# Changing a nanobody against an ELMO domain-containing protein

The target is an ELMO domain-containing protein from asterids.

Target sequence: MGWQGSDPSTDFRGGGYVSLENLIFFAKFYLDAFQSLLHKRDGSRAEWEYPFAVAGINLSFMLVQMLDLQSGKPTTMAGIRFLEFLSEDEMAFDNLYCVAFRLMDAQWLAKRASYMEFNDVLKSTRTQLERELALEDVFSVRDLPAYNLLKR

Starting nanobody, numbered sequentially along the chain: QVQLQESGGGLVQAGGSLRLSCAAAGRTSSVLSRGWFRQAPGKEREFVGTMDLIDGRLYYADSVKGRFIISRDNAKNTVYLQMNSLKPEDTAVYYCAAITAGGLGDESNMYWGQGTQVTVSS

Folding the sequences together gives this model.
Amino acid sequence: MGWQGSDPSTDFRGGGYVSLENLIFFAKFYLDAFQSLLHKRDGSRAEWEYPFAVAGINLSFMLVQMLDLQSGKPTTMAGIRFLEFLSEDEMAFDNLYCVAFRLMDAQWLAKRASYMEFNDVLKSTRTQLERELALEDVFSVRDLPAYNLLKR
Amino acid sequence: QVQLQESGGGLVQAGGSLRLSCAAAGRTSSVLSRGWFRQAPGKEREFVGTMDLIDGRLYYADSVKGRFIISRDNAKNTVYLQMNSLKPEDTAVYYCAAITAGGLGDESNMYWGQGTQVTVSS
């Protein structure tokens, strides 16, 4: 995986450790989707478009920031709705992470992005997730429109 | 905050070699990937190659595979681009780039150096 052969100087501070747990969950519960992203098998593309592990770590950081999880008292719609999801599903964050990763990849393909657009695609993914979390007919992570990307 | 400084550019004859360096300073512990890009006059900046610092995997554009080699010296926080069998088509300003873990607010997760000129004469 992305961890094999890692330089000991690589920093897996709090956010990095959370990212590892998210990737393990992804591999365990959504193996086909995980493999497709790891090897970039959707469409005509190369693994160099973005490094898998770099995306995985930054998606975890983005979600923590978007949901305002460090404060424990989110004031954004996304954070408030997520806490509602979490109250009924202890794996809500893990499932949302998998959705976010698939959504980022789908946006990458749609924009015909390159390594240069990494930050732009990450921000676009955040914006789309915020939009979906605000939908009136979404009551769990499984209700998100982007959740369908995991069923493929 | 990561500052990137390229060096090693210059004029070289076709078929020759150059080695570019990219030193990183600042919050380098958050850097997850280092890459090289280039921009010829009147053209868009294009990907040359990248190194995933998590697992050491290397990626190269087809146009440079087998001729360019990315390596690193962790003690100096420096990534190198060894350019062999240079062609006039390799003439460009070469930029190094870094992707970091976790941007906050409006901060970028991606940082660029100022560039170094490589000119390959026929």

Every structure and every effect on binding described here comes from computation, not experiment.

## Design 1: S108->G

When S108->G is applied to the starting nanobody, our first reference, predicted binding stays about the same. In CDR3, S108 has no stable target contact, and glycine only grazes target N119. Binder L104 gains contacts with target Q65 and K123, while binder F47 and Y59 lose theirs with target W48. These shifts may cancel, and the change is not kept.

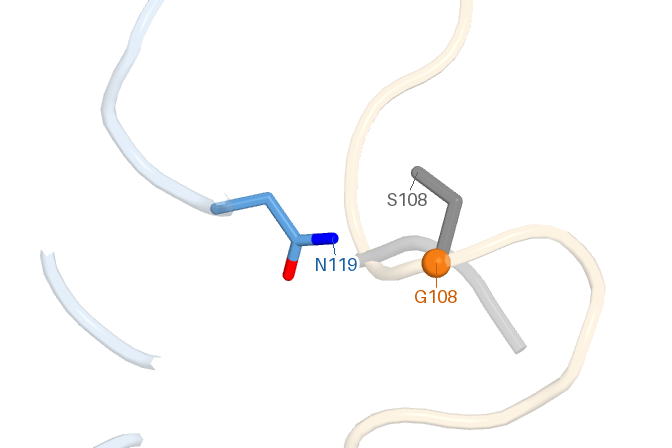
S108->G near target N119, with the old side chain gray, the new one orange and target residues blue. Each close-up shows one of several predicted models, with close polar atoms joined by dashes; the description keeps to bonds found in a majority of the models.

## Design 2: R27->K and T50->I

Benchmarked against the reference, the variant with R27->K and T50->I ranks lower for predicted binding. In the reference, CDR1 R27 lies near the like-charged target R13, and CDR2 T50 rests against target Y115 and hydrogen-bonds to it. Isoleucine cannot make that bond, but the variant has no reliable modelled placement, and neither change can be singled out.

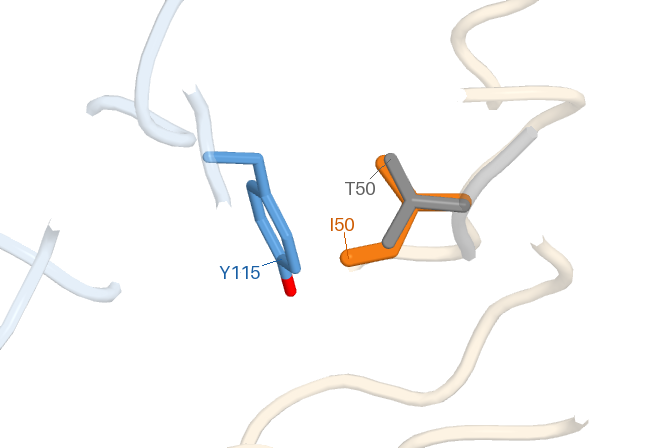
T50->I beside target Y115.

## Design 3: R27->Y

For R27->Y, the prediction is that binding worsens. Removing a positive charge near target R13 should ease repulsion, yet the variant cannot be placed with confidence. The contacts do not explain the loss, and R27 stays.

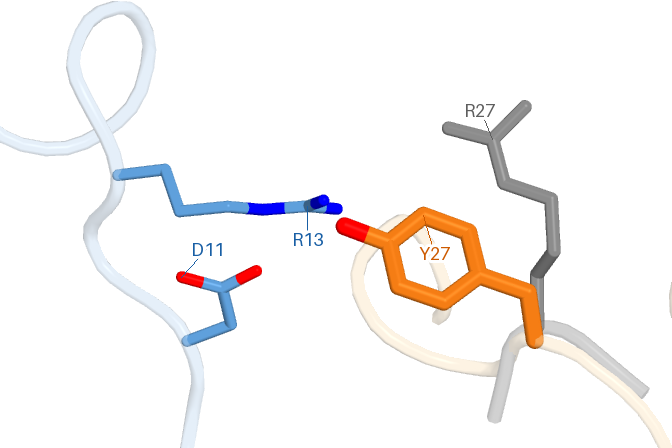
R27->Y near target D11 and R13, with the variant laid onto the earlier pose.

## Design 4: L32->Y

Think of L32->Y as a large downgrade to predicted binding. In CDR1, L32 nestles against the helical target residues V54 and I57. Tyrosine may be too bulky or polar for this aliphatic patch, though the variant gives no dependable structure to confirm it.

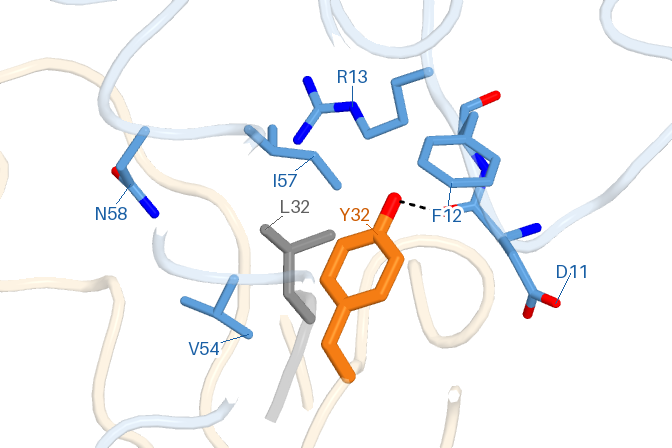
L32->Y among target residues including F12, V54 and I57.

## Design 5: D55->N

D55->N seems to diminish predicted affinity. In CDR2, D55 only brushes target Q4, and asparagine keeps its shape while removing the charge. The variant's position is uncertain, and so faint a contact does not account for the result.

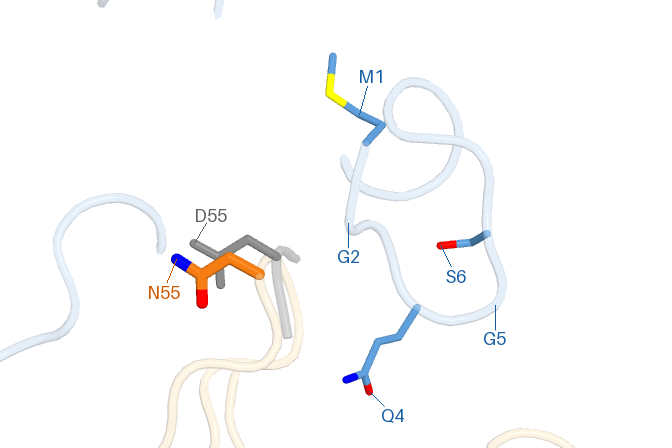
D55->N near target M1, G2, Q4, G5 and S6.

## Design 6: L32->F and S33->G

When L32->F and S33->G are applied, binding is expected to weaken sharply. In the reference, L32 meets target V54 and I57, and S33 hydrogen-bonds to target Y115. No convincing arrangement emerges for the variant. An oversized ring, a lost hydroxyl or a looser loop could each contribute.

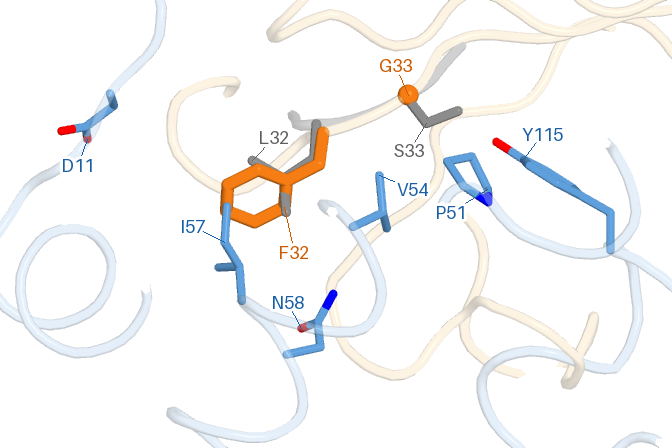
L32->F and S33->G laid onto the earlier pose, near target V54, I57 and Y115.

## Design 7: A101->Y

Compared with the reference, the A101->Y variant ranks lower for predicted binding. The small CDR3 alanine sits against target F61. Two aromatic rings can pair well, but this variant has no trustworthy pose, so the cause of the drop remains open.

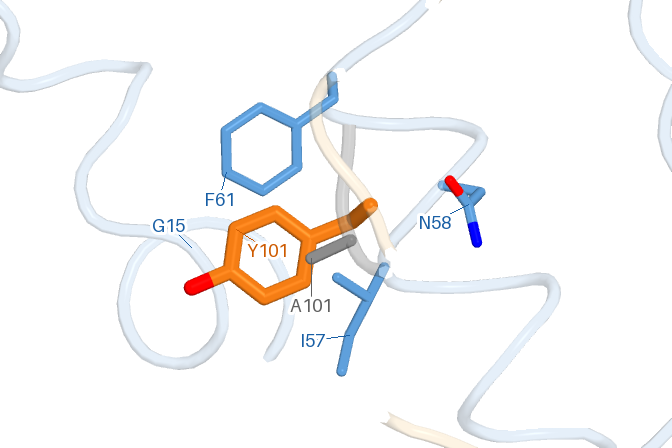
A101->Y near target G15, I57, N58 and F61.

## Design 8: G102->D

With G102->D, the computed result is that binding holds. The backbone of CDR3 G102 hydrogen-bonds to target N58, whereas that of D102 bonds to target N148 in a different pose. A similar outcome can therefore hide a different interface. The starting nanobody remains the reference.

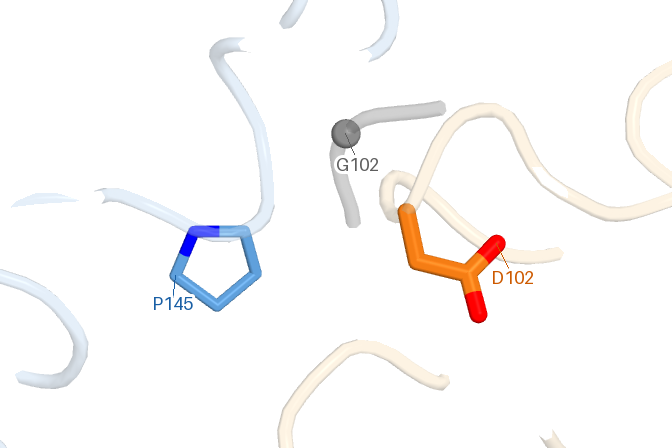
G102->D near target P145, with the old binder laid onto the new pose.

## Design 9: R34->M and M110->L

Think of R34->M with M110->L as an upgrade to predicted binding. Binder position 34 only skims target Y115 with either side chain, and L110 lies against target Y115 and M116 as methionine does.

The differences appear elsewhere. Binder S33 and I99 gain backbone hydrogen bonds to target Y115, and binder N109 meets target F118, although binder I54 leaves target V54. The pair may let the loops settle around target Y115, but neither change can take sole credit. Both enter the new reference.

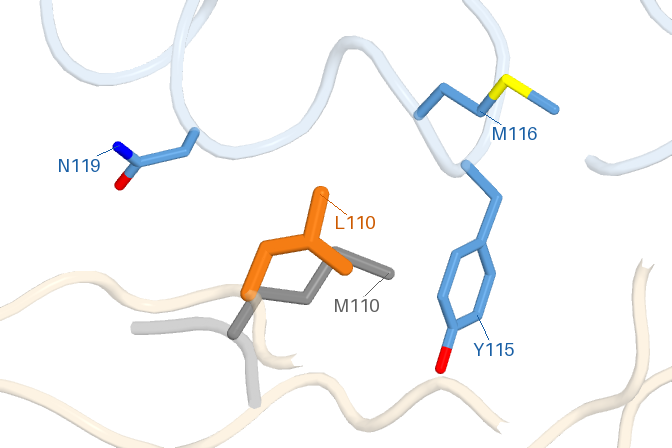
M110->L beside target Y115, M116 and N119.

## Design 10: A97->E

A97->E seems to diminish predicted affinity greatly. At the base of CDR3, A97 touches target Y115 and hydrogen-bonds to it through the backbone. The variant has no reliable pose, plausibly because a long, charged side chain does not fit so near that ring. Alanine stays.

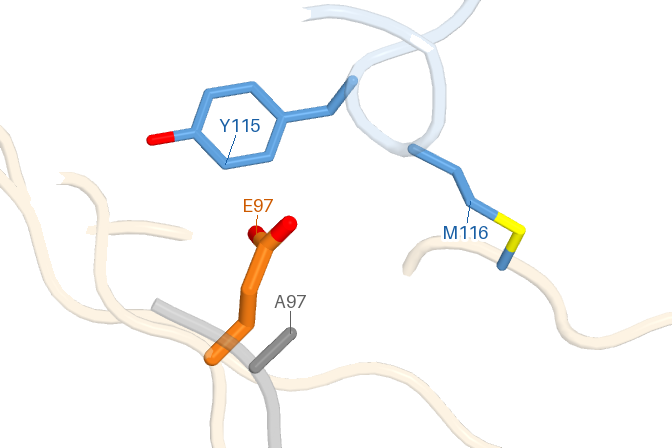
A97->E beside target Y115 and M116.

## Design 11: S33->N

When S33->N is applied, binding is expected to strengthen. In the reference, S33 bonds to target Y115 through its backbone, while asparagine makes a side-chain hydrogen bond, perhaps helped by its longer reach. Binder L32 also gains contact with target F12, and binder L104 a backbone hydrogen bond to target Q65. This design becomes the reference.

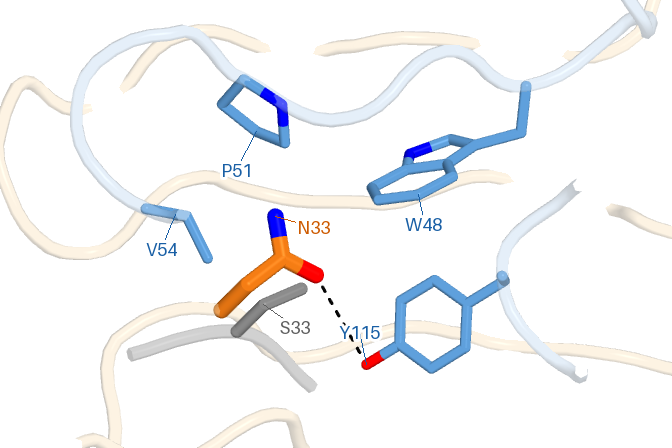
S33->N among target W48, P51, V54 and Y115.

## Design 12: N33->A

Benchmarked against the reference, the N33->A variant ranks far lower for predicted binding. A methyl group cannot replace asparagine's hydrogen bond to target Y115, and the binder's placement becomes uncertain. Together with the serine and glycine results, this suggests that a hydrogen-bonding side chain matters here. N33 stays.

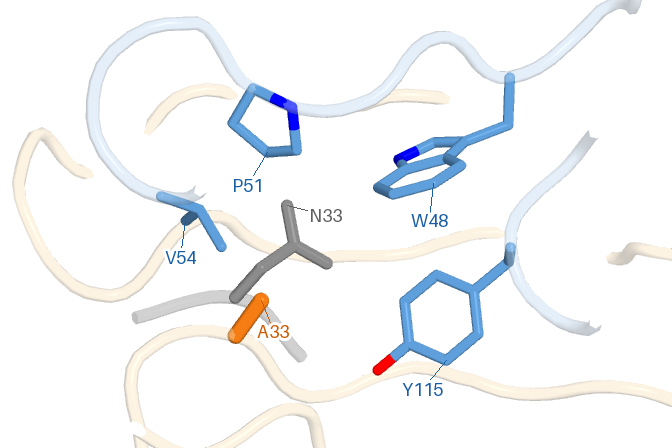
N33->A among target W48, P51, V54 and Y115.

## Design 13: G105->L

For G105->L, the modelled consequence is that binding worsens. Leucine turns a glancing CDR3 contact with target Q65 into real packing. However, binder L32 loses target F12, binder L104 loses target M62, and binder D62 approaches the like-charged target E47. The local gain may cost more packing than it adds, and glycine is retained.

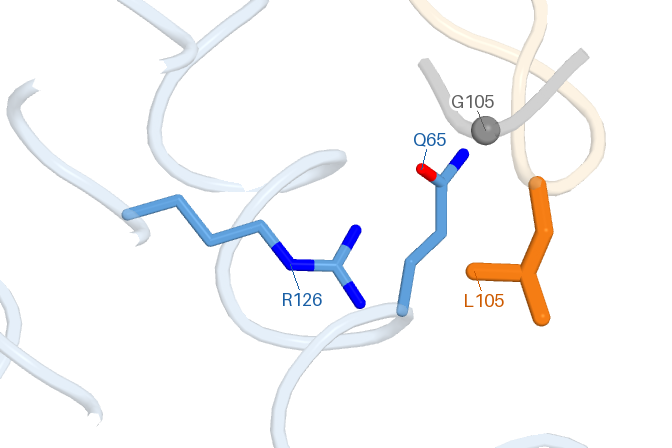
G105->L near target Q65 and R126.

## Design 14: Y59->Q

Think of Y59->Q as an upgrade to predicted binding. In the current reference, CDR2 Y59 has no lasting target contact. Glutamine leans on target W48 and hydrogen-bonds to the backbone of target E49, suggesting that a flexible amide suits this loop. Binder I54 also regains target V54. The gain comes despite binder D62 nearing target E47, and this design becomes the reference.

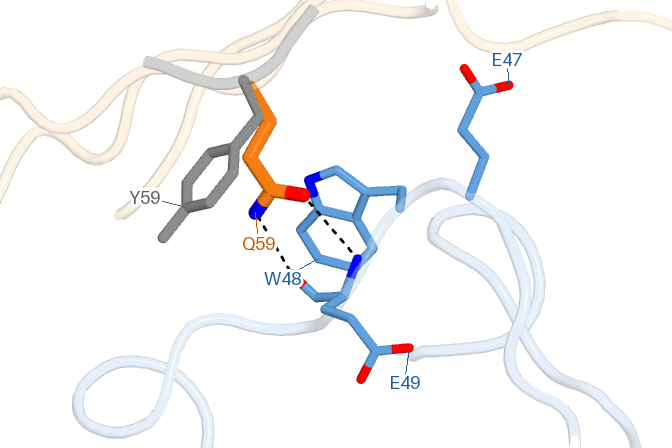
Y59->Q beside target E47, W48 and E49.

## Design 15: I54->R and A101->Y

Together, I54->R and A101->Y seem to leave predicted affinity about intact. Binder I54 sits against target A53 and V54, while arginine scarcely reaches A53. Binder Y101 keeps target F61 and adds target I57, but binder G102 and N109 lose their hydrogen bonds to target N58. Gains and losses may balance. A101->Y fares worse in design 7, but both the background and the accompanying change differ. Neither change is kept.

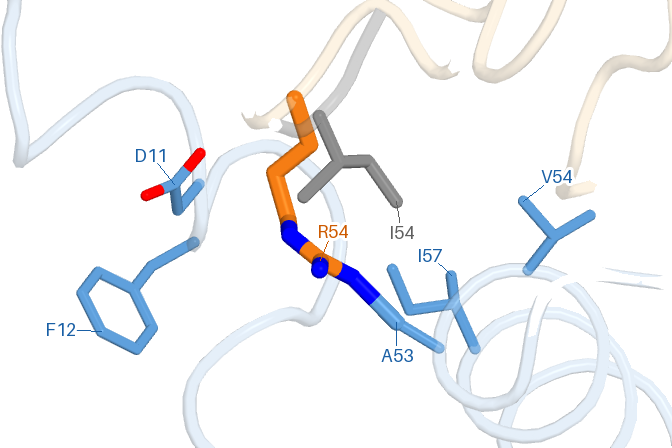
I54->R among target residues including A53, V54 and I57.

## Design 16: D106->N

When D106->N is applied, binding is expected to remain about the same. Neither side chain makes a consistent target contact from this CDR3 position, which probably explains why the charge matters little. The reference is unchanged.

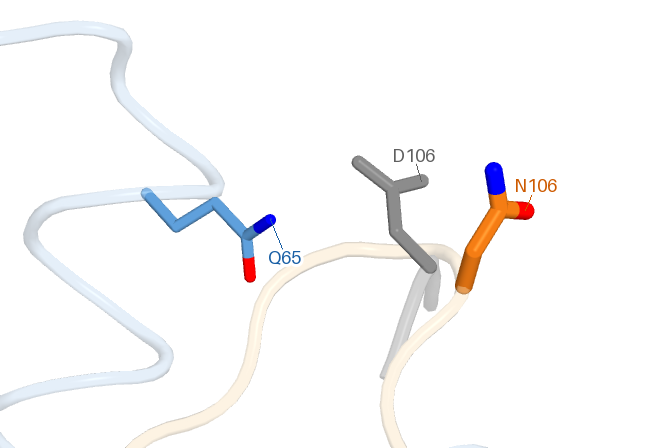
D106->N with target Q65.

## The resulting nanobody

The best design is design 14, which carries S33->N, R34->M, Y59->Q and M110->L. It ranks far above the starting nanobody for predicted binding, and its interface is modelled with confidence.

Final sequence: QVQLQESGGGLVQAGGSLRLSCAAAGRTSSVLNMGWFRQAPGKEREFVGTMDLIDGRLQYADSVKGRFIISRDNAKNTVYLQMNSLKPEDTAVYYCAAITAGGLGDESNLYWGQGTQVTVSS

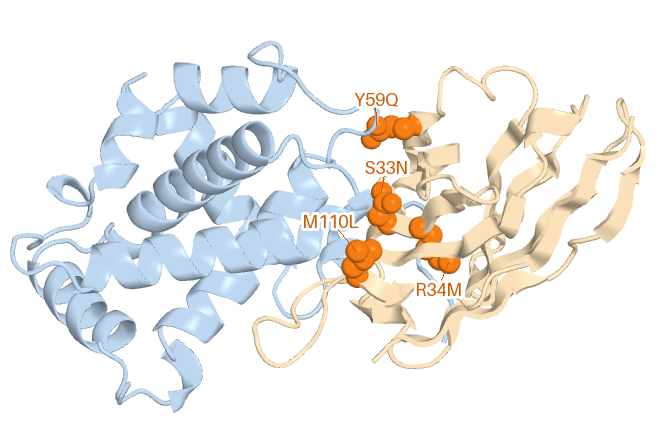
The final complex, with the target pale blue, the binder pale orange and side chains that differ from the start as orange spheres.

## What this target wants from a binder

The predictions favor a hydrophobic cradle around target Y115 and M116, built from binder F37, A97, I99, L110 and W112, with hydrogen bonds to the target tyrosine. They prefer asparagine at binder position 33, a small residue at 97, and M34 with L110 as a pair. Glutamine at 59 suits the target loop at W48 and E49.

Along the target helix bearing V54, I57 and F61, the favored binder presents aliphatic L32, I54 and A101, while its T100, G102 and N109 hydrogen-bond to target N58. The final model also surrounds target W3 with binder residues including M34, L53 and V79, though no change isolates that contact.

The predictions argue against aromatic bulk at binder position 32, alanine at 33, glutamate at 97 and leucine at 105. They also favor retaining binder R27 and D55, for reasons the contacts do not reveal.